Side-chain swaps in a minibinder against UPF0102 protein DR_2282

The target was UPF0102 protein DR_2282, with this sequence: MPTSRPRGIHQGAAAEARAAAHLESLGREIVRRNYRIPGGEIDLVSREPGGTLVFTEVRQRRQARYGSALDSVTPRKLALMHRAALEYLTRECGRDDLPCRLEVLTIEGEADTGELRLLAVEG

The starting minibinder was: LSLNDKDDEEDKGELPLQLGARKLRMIYEIVDDDSLSKEEKKEFLRKLKKKIKKKFKKIPKPNEKLQGKYLEDIVDSEIEKLN

Folding the sequences together gives this model.
């Protein structure tokens, strides 16, 4: 089976690789991939040219027939993202004054060809 | 141990991830301070939990407010480990 690696509808190595390349094409630096702690996870951590850290969750949907893709990010997932971001800032950066934000990157369709969008997480 | 240098006056709140990261760092500084007894650690953690609760009570956005609950749960877990 040529597709034995990508199994889920929300993540996969191909989707994360395309997401990382896209963020780099915007001028960002990927500073961490797949940061995990007990009770928290962030797929990509990037830094914008101005120094802002961005914590990105990558989501892929092969059937894009819903409204906003951000609606599929549950309160529980947002909590896990916040936890991972807090731990990263504390343990990896050693600073608490960096400008930063959370983000969702969605791919609607196949990992390499689907429509890619960046969505701000307001809170 | 620099438990409370200026932790009360620098919390502006416009970037809640920064506030949360500062409080989490303070938790770990207490926990990792080998010069503190278990009872001293518990007392400092209880005081810090009250400060966290007060600071995050004011945050209007629900997901950012949940950082406070997470931090309080971390404090409770660390206190339990000290028992």

Every structure and binding outcome described here came from prediction, and nothing was measured.

The first design combined A21Y and Y28E in the binder's helix 2, and it scored far below the start. Ala21 had rested against the target's Leu89 and Asp96, while Tyr28 had hydrogen-bonded to the target's Glu87 and leaned on Arg91. The variant could not be placed reliably on the target. Tyrosine may have been too large for alanine's space, and glutamate may have repelled Glu87, but the two effects could not be separated. The start remained the baseline.

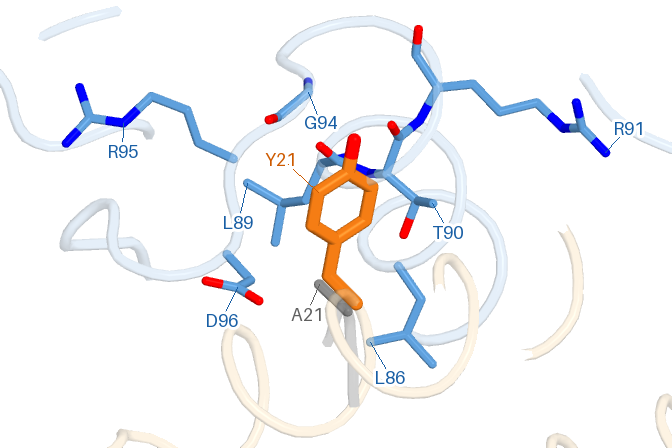
A21Y overlaid on the earlier pose near target Leu89, Thr90 and Asp96, with the old side chain gray, the new one orange and target residues blue. Throughout, dashed lines are the polar contacts of just the one model drawn; only those that persist from model to model count as bonds in the text.

With L24N, also in helix 2, predicted binding was reduced. Leu24 had lain against the target's Leu86, Glu87 and Thr90, and no convincing complex emerged with asparagine there. A smaller, polar side chain probably made a poor cover for this partly nonpolar patch.

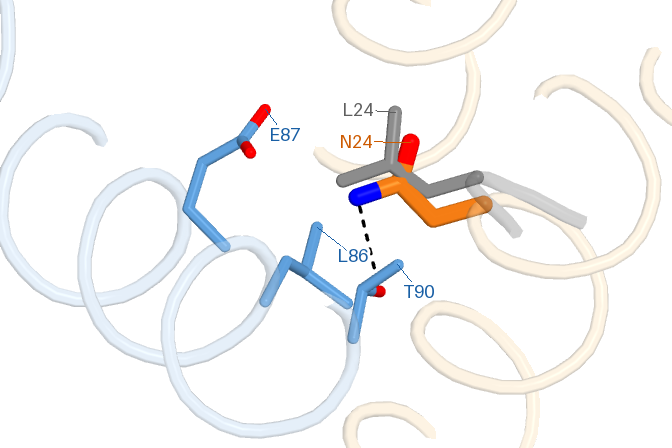
L24N beside target Leu86, Glu87 and Thr90.

The swap E64D in helix 4 improved predicted binding and became the baseline. Aspartate kept the negative charge on a shorter side chain and touched the target's Gly123, as glutamate had, so the local contact did not explain the gain. Elsewhere, binder Tyr28 gained a hydrogen bond to target Arg91 and binder Leu66 met target Ala79, which suggested a small adjustment in fit.

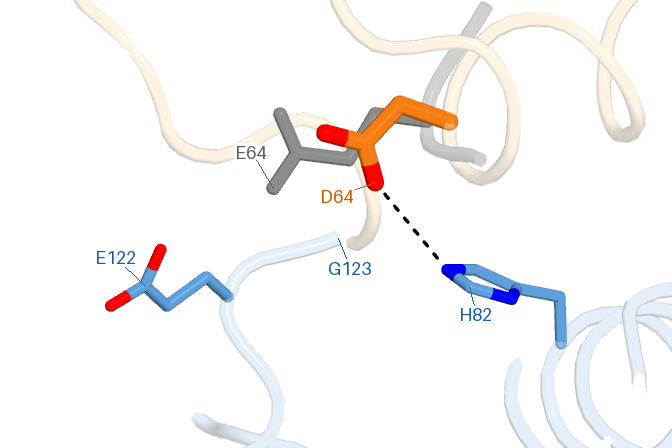
E64D with target His82, Glu122 and Gly123.

L24H gave a poorer predicted binder than the new baseline. Where leucine had covered the surface around the target's Leu86 and Thr90, histidine left the binder without a dependable pose. As with asparagine, the likely cause was a polar group in a place suited to hydrocarbon.

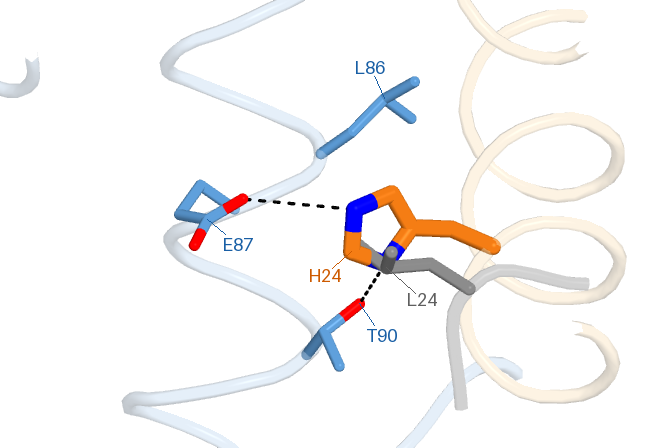
L24H facing target Leu86, Glu87 and Thr90.

Next came Y70M in helix 4, which scored far above the baseline and was kept. Tyr70 had touched the target's Arg83, Leu86 and Glu87, with a hydrogen bond to Glu87. Met70 instead settled against Ala79, His82 and Arg83, further along the same target helix. Binder Tyr28 traded its hydrogen bond to target Arg91 for one to Arg83 and now pressed against Glu87, which binder Leu24 no longer touched, while binder Leu71 reached target Leu86. Flexible methionine may have fitted better than a rigid ring, enough to outweigh the lost hydrogen bond.

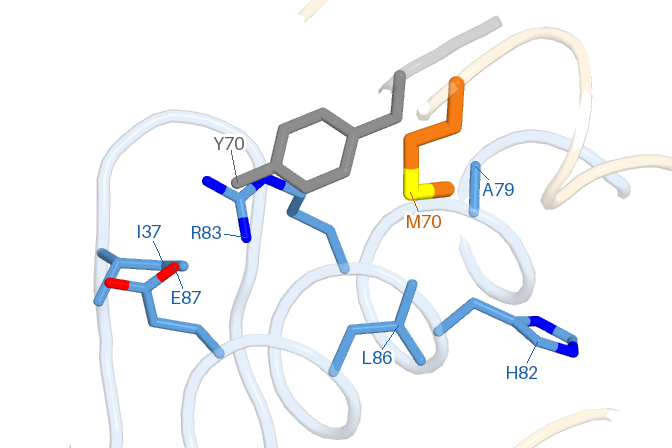
Y70M among target Ala79, His82, Arg83, Leu86 and Glu87.

Predicted binding was sharply reduced by Y28R. Tyr28 had hydrogen-bonded to the target's Arg83 and Glu87 while lying against Glu87, Thr90 and Arg91. Arginine formed a salt bridge with Glu87 and a hydrogen bond to Thr90, but lost the link to Arg83 and put a positive charge close to Arg91. That repulsion and the missing ring probably cost more than the salt bridge returned.

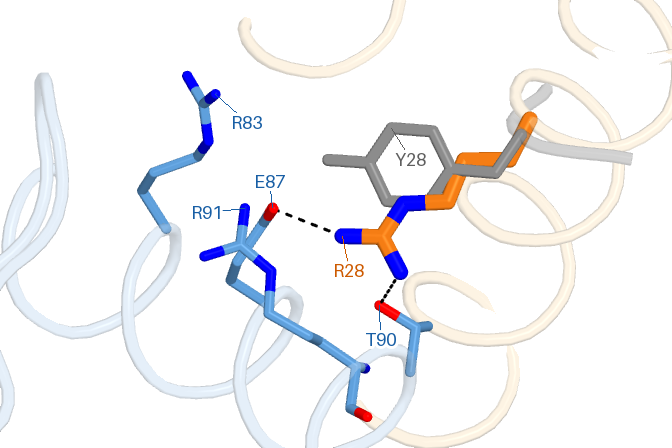
Y28R with target Arg83, Glu87, Thr90 and Arg91.

A design carrying G20F in helix 2 scored far below the baseline. Gly20 had only grazed the target's Leu86, and with phenylalanine the binder's placement became uncertain. Glycine has no side chain, so its sparse contact may have marked a tight space with no room for a ring.

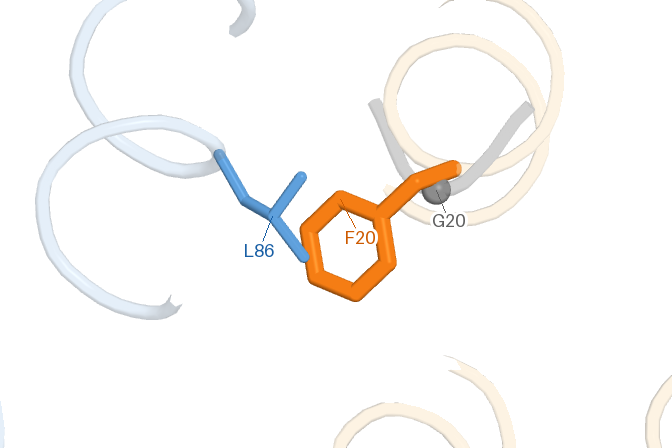
G20F overlaid on the earlier pose beside target Leu86.

Together, D32E in helix 2 and Q67I in helix 4 improved predicted binding, and both entered the baseline. Asp32 had scarcely reached the target's Arg91, whereas the longer Glu32 formed a salt bridge with it. Ile67 kept glutamine's contact with target His82 and added a nonpolar one with Leu86. Meanwhile, binder Ala21 and Arg22 eased away from target Asp96, and binder Leu71 from target Leu86. Either swap, or both, could have supplied the gain.

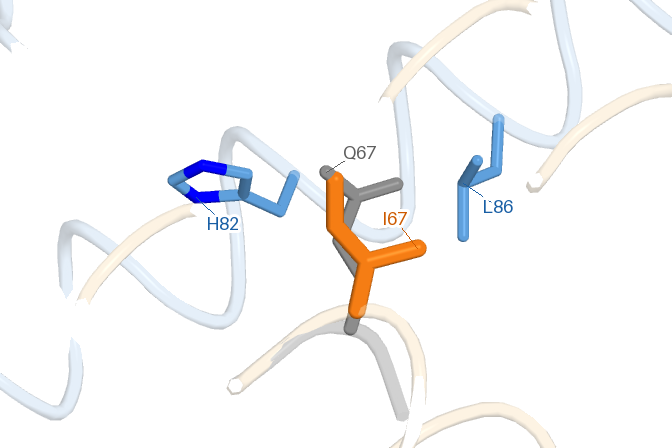
Q67I next to target His82 and Leu86.

G20Y produced a much poorer predicted binder. Tyrosine did make fuller contact with the target's Leu86 than glycine had, but the binder's Lys61, Asn63 and Asp64 lost interactions with target Gly123, including Asn63's backbone hydrogen bond. The ring may have levered the partners apart, consistent with the phenylalanine result.

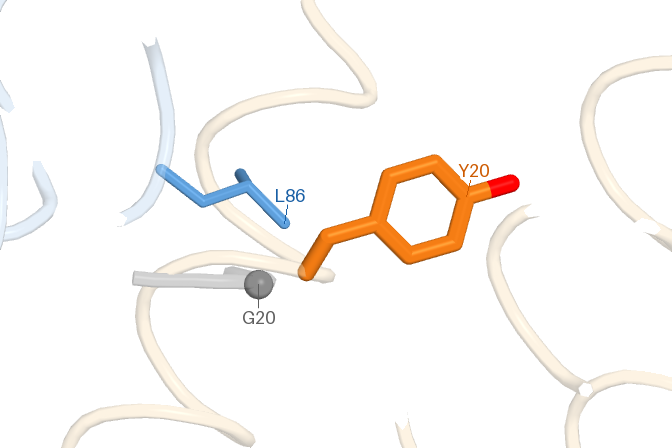
G20Y alongside target Leu86.

The loop swap K61Q left predicted binding essentially unchanged and was not kept. Glutamine touched the target's Gly123 just as lysine had, suggesting that the positive charge mattered little. Elsewhere, binder Arg22 regained contact with target Asp96, while binder Leu15 parted from target Pro99.

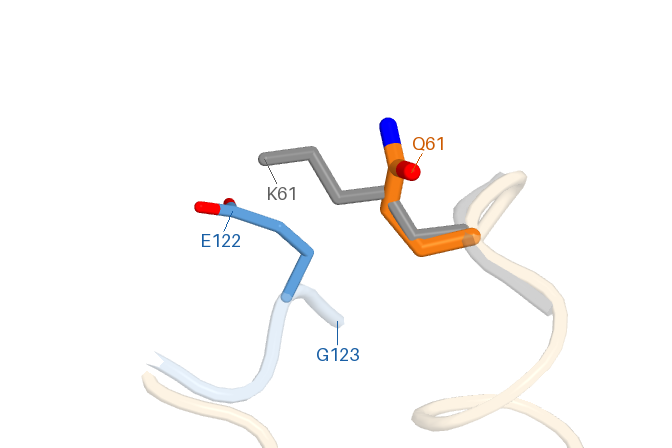
K61Q near target Glu122 and Gly123.

With Q18F in helix 2, the design scored below the baseline. Gln18 had hydrogen-bonded to the backbone of Asp97 and Leu98 in a target loop. Phenylalanine touched a longer stretch, from Asp96 to Cys100, but could not make those bonds, and binder Arg25 lost its salt bridge to target Asp96. Broader contact apparently did not make up for well-placed polar interactions.

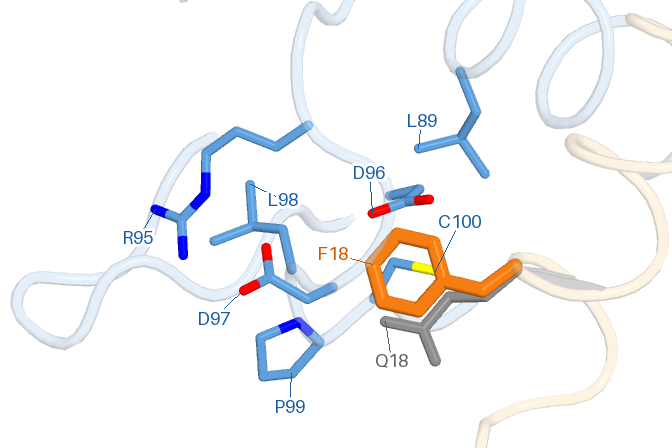
Q18F beside the target stretch from Arg95 to Cys100.

Pairing L17Q with R25F, both in helix 2, greatly reduced predicted binding. Leu17 had nestled among the target's Leu86, Cys100 and Leu102, and Arg25 had touched target Thr90 and formed the salt bridge with Asp96. The variant yielded no trustworthy pose. It put a polar group at a hydrophobic site and also removed a charge pair, and either could have been responsible.

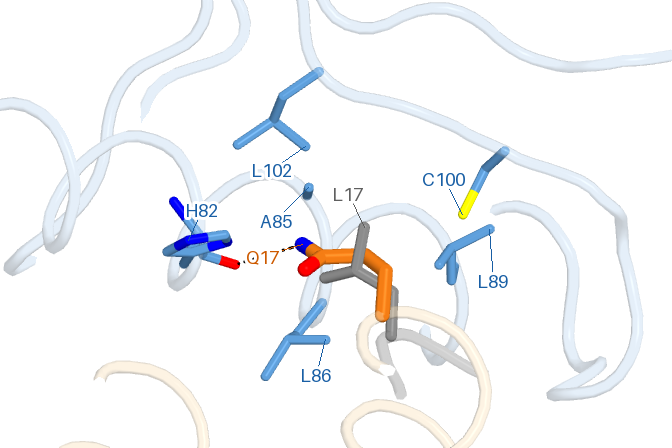
L17Q among target Ala85, Leu86, Leu89, Cys100 and Leu102.

The design with K61A in the loop and N63F in helix 4 was a poorer predicted binder. Ala61 did not hold lysine's contact with target Gly123. Asn63 had hydrogen-bonded to the backbone of target Glu122 and, through its own backbone, to Gly123, whereas Phe63 merely leaned on Glu122. Binder Asp64 also lost target Gly123, and binder Ile67 lost target Leu86. A looser hold on the end of the target chain was a plausible cause, though neither swap was tested alone.

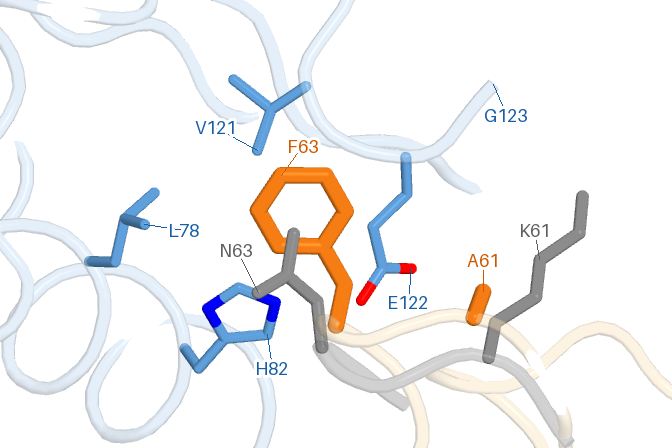
N63F and K61A with target Val121, Glu122 and Gly123.

R22K in helix 2 scored about level with the baseline, which stayed as it was. Arginine had only brushed the target's Asp96, and lysine lay against it. Both offered a long, positive side chain near an acidic residue, which may be why the exchange mattered so little.

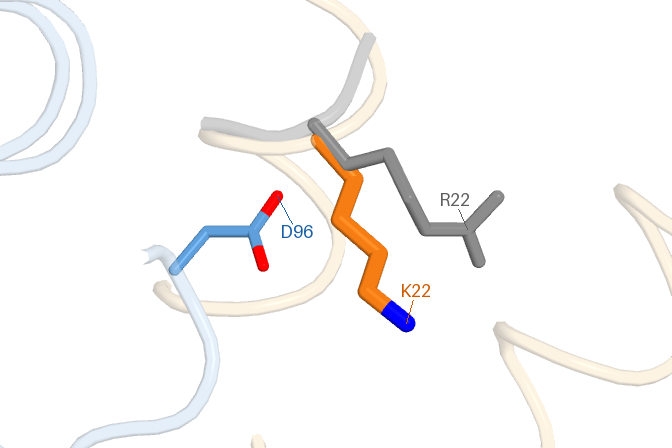
R22K opposite target Asp96.

When L24K in helix 2 was combined with I74L in helix 4, predicted binding was greatly reduced. Leu24 had covered the target's Leu86 and Thr90, and Ile74 had touched target Arg83. No reliable arrangement was found for the variant. A charge at position 24 fitted the pattern of the earlier polar swaps there, but the change in shape at position 74 may also have contributed.

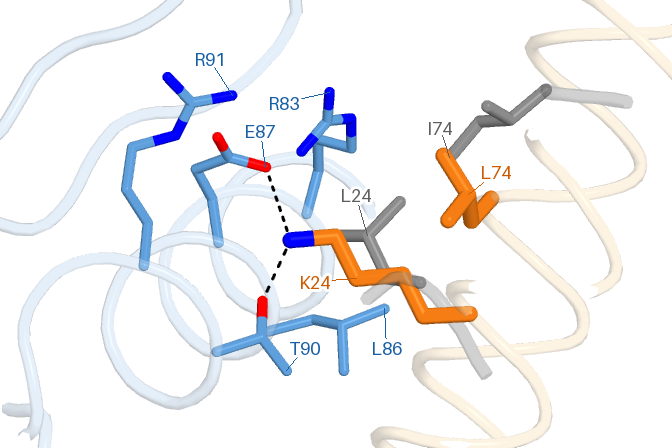
L24K and I74L near target Arg83, Leu86, Glu87 and Thr90.

N63Q scored below the baseline. Glutamine preserved the hydrogen bond to the backbone of target Glu122 but lost asparagine's backbone bond and contact with Gly123. Binder Asp64 also left Gly123, and binder Leu15 left target Pro99. The amide was the same, so the extra length probably pushed the two backbones out of alignment.

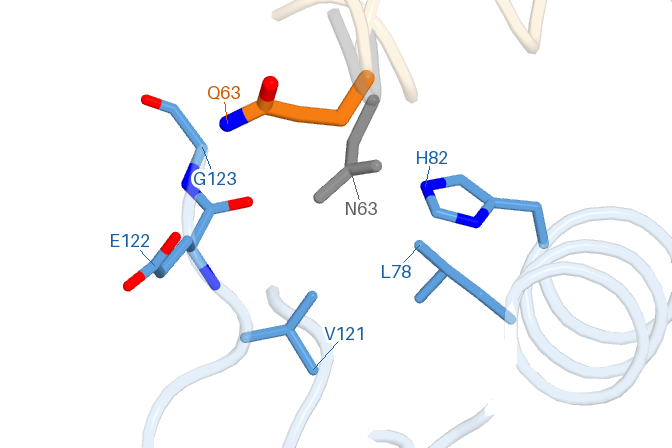
N63Q beside target Val121, Glu122 and Gly123.

The best design carried D32E, E64D, Q67I and Y70M, had a confidently predicted interface, and scored far above the start. Its sequence was: LSLNDKDDEEDKGELPLQLGARKLRMIYEIVEDDSLSKEEKKEFLRKLKKKIKKKFKKIPKPNDKLIGKMLEDIVDSEIEKLN

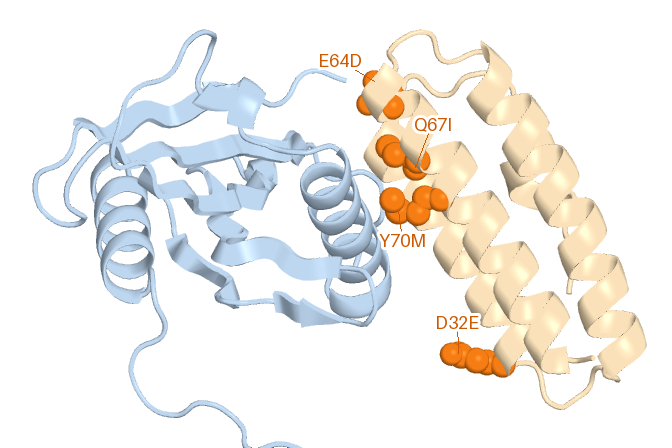
The final complex, with the target pale blue, the binder pale orange and the side chains that differ from the start as orange spheres.

Overall, the predictions favored a binder whose helices 2 and 4 laid nonpolar side chains along the target helix around His82 and Leu86. On the binder, that meant leucine at positions 17 and 24, isoleucine at 67 and 74, and methionine in place of tyrosine at 70, with small Gly20 and Ala21 allowing a close approach. Single swaps supported the choices at 20, 24 and 70, while the others rested on paired swaps and modelled contacts.

Around that center, the predictions favored polar groups of suitable reach: binder Gln18 for the backbone of target Asp97 and Leu98, Tyr28 for target Arg83 and Glu87, and the short Asn63 and Asp64 for the end of the target chain. Salt bridges from binder Arg25 to target Asp96 and from binder Glu32 to target Arg91 completed the interface, though neither position was tested alone. Binder position 22 tolerated lysine, and 61 tolerated glutamine. The changes to avoid, by these predictions, were large rings at 20, polar residues at 24, arginine at 28, phenylalanine at 18 and longer side chains at 63.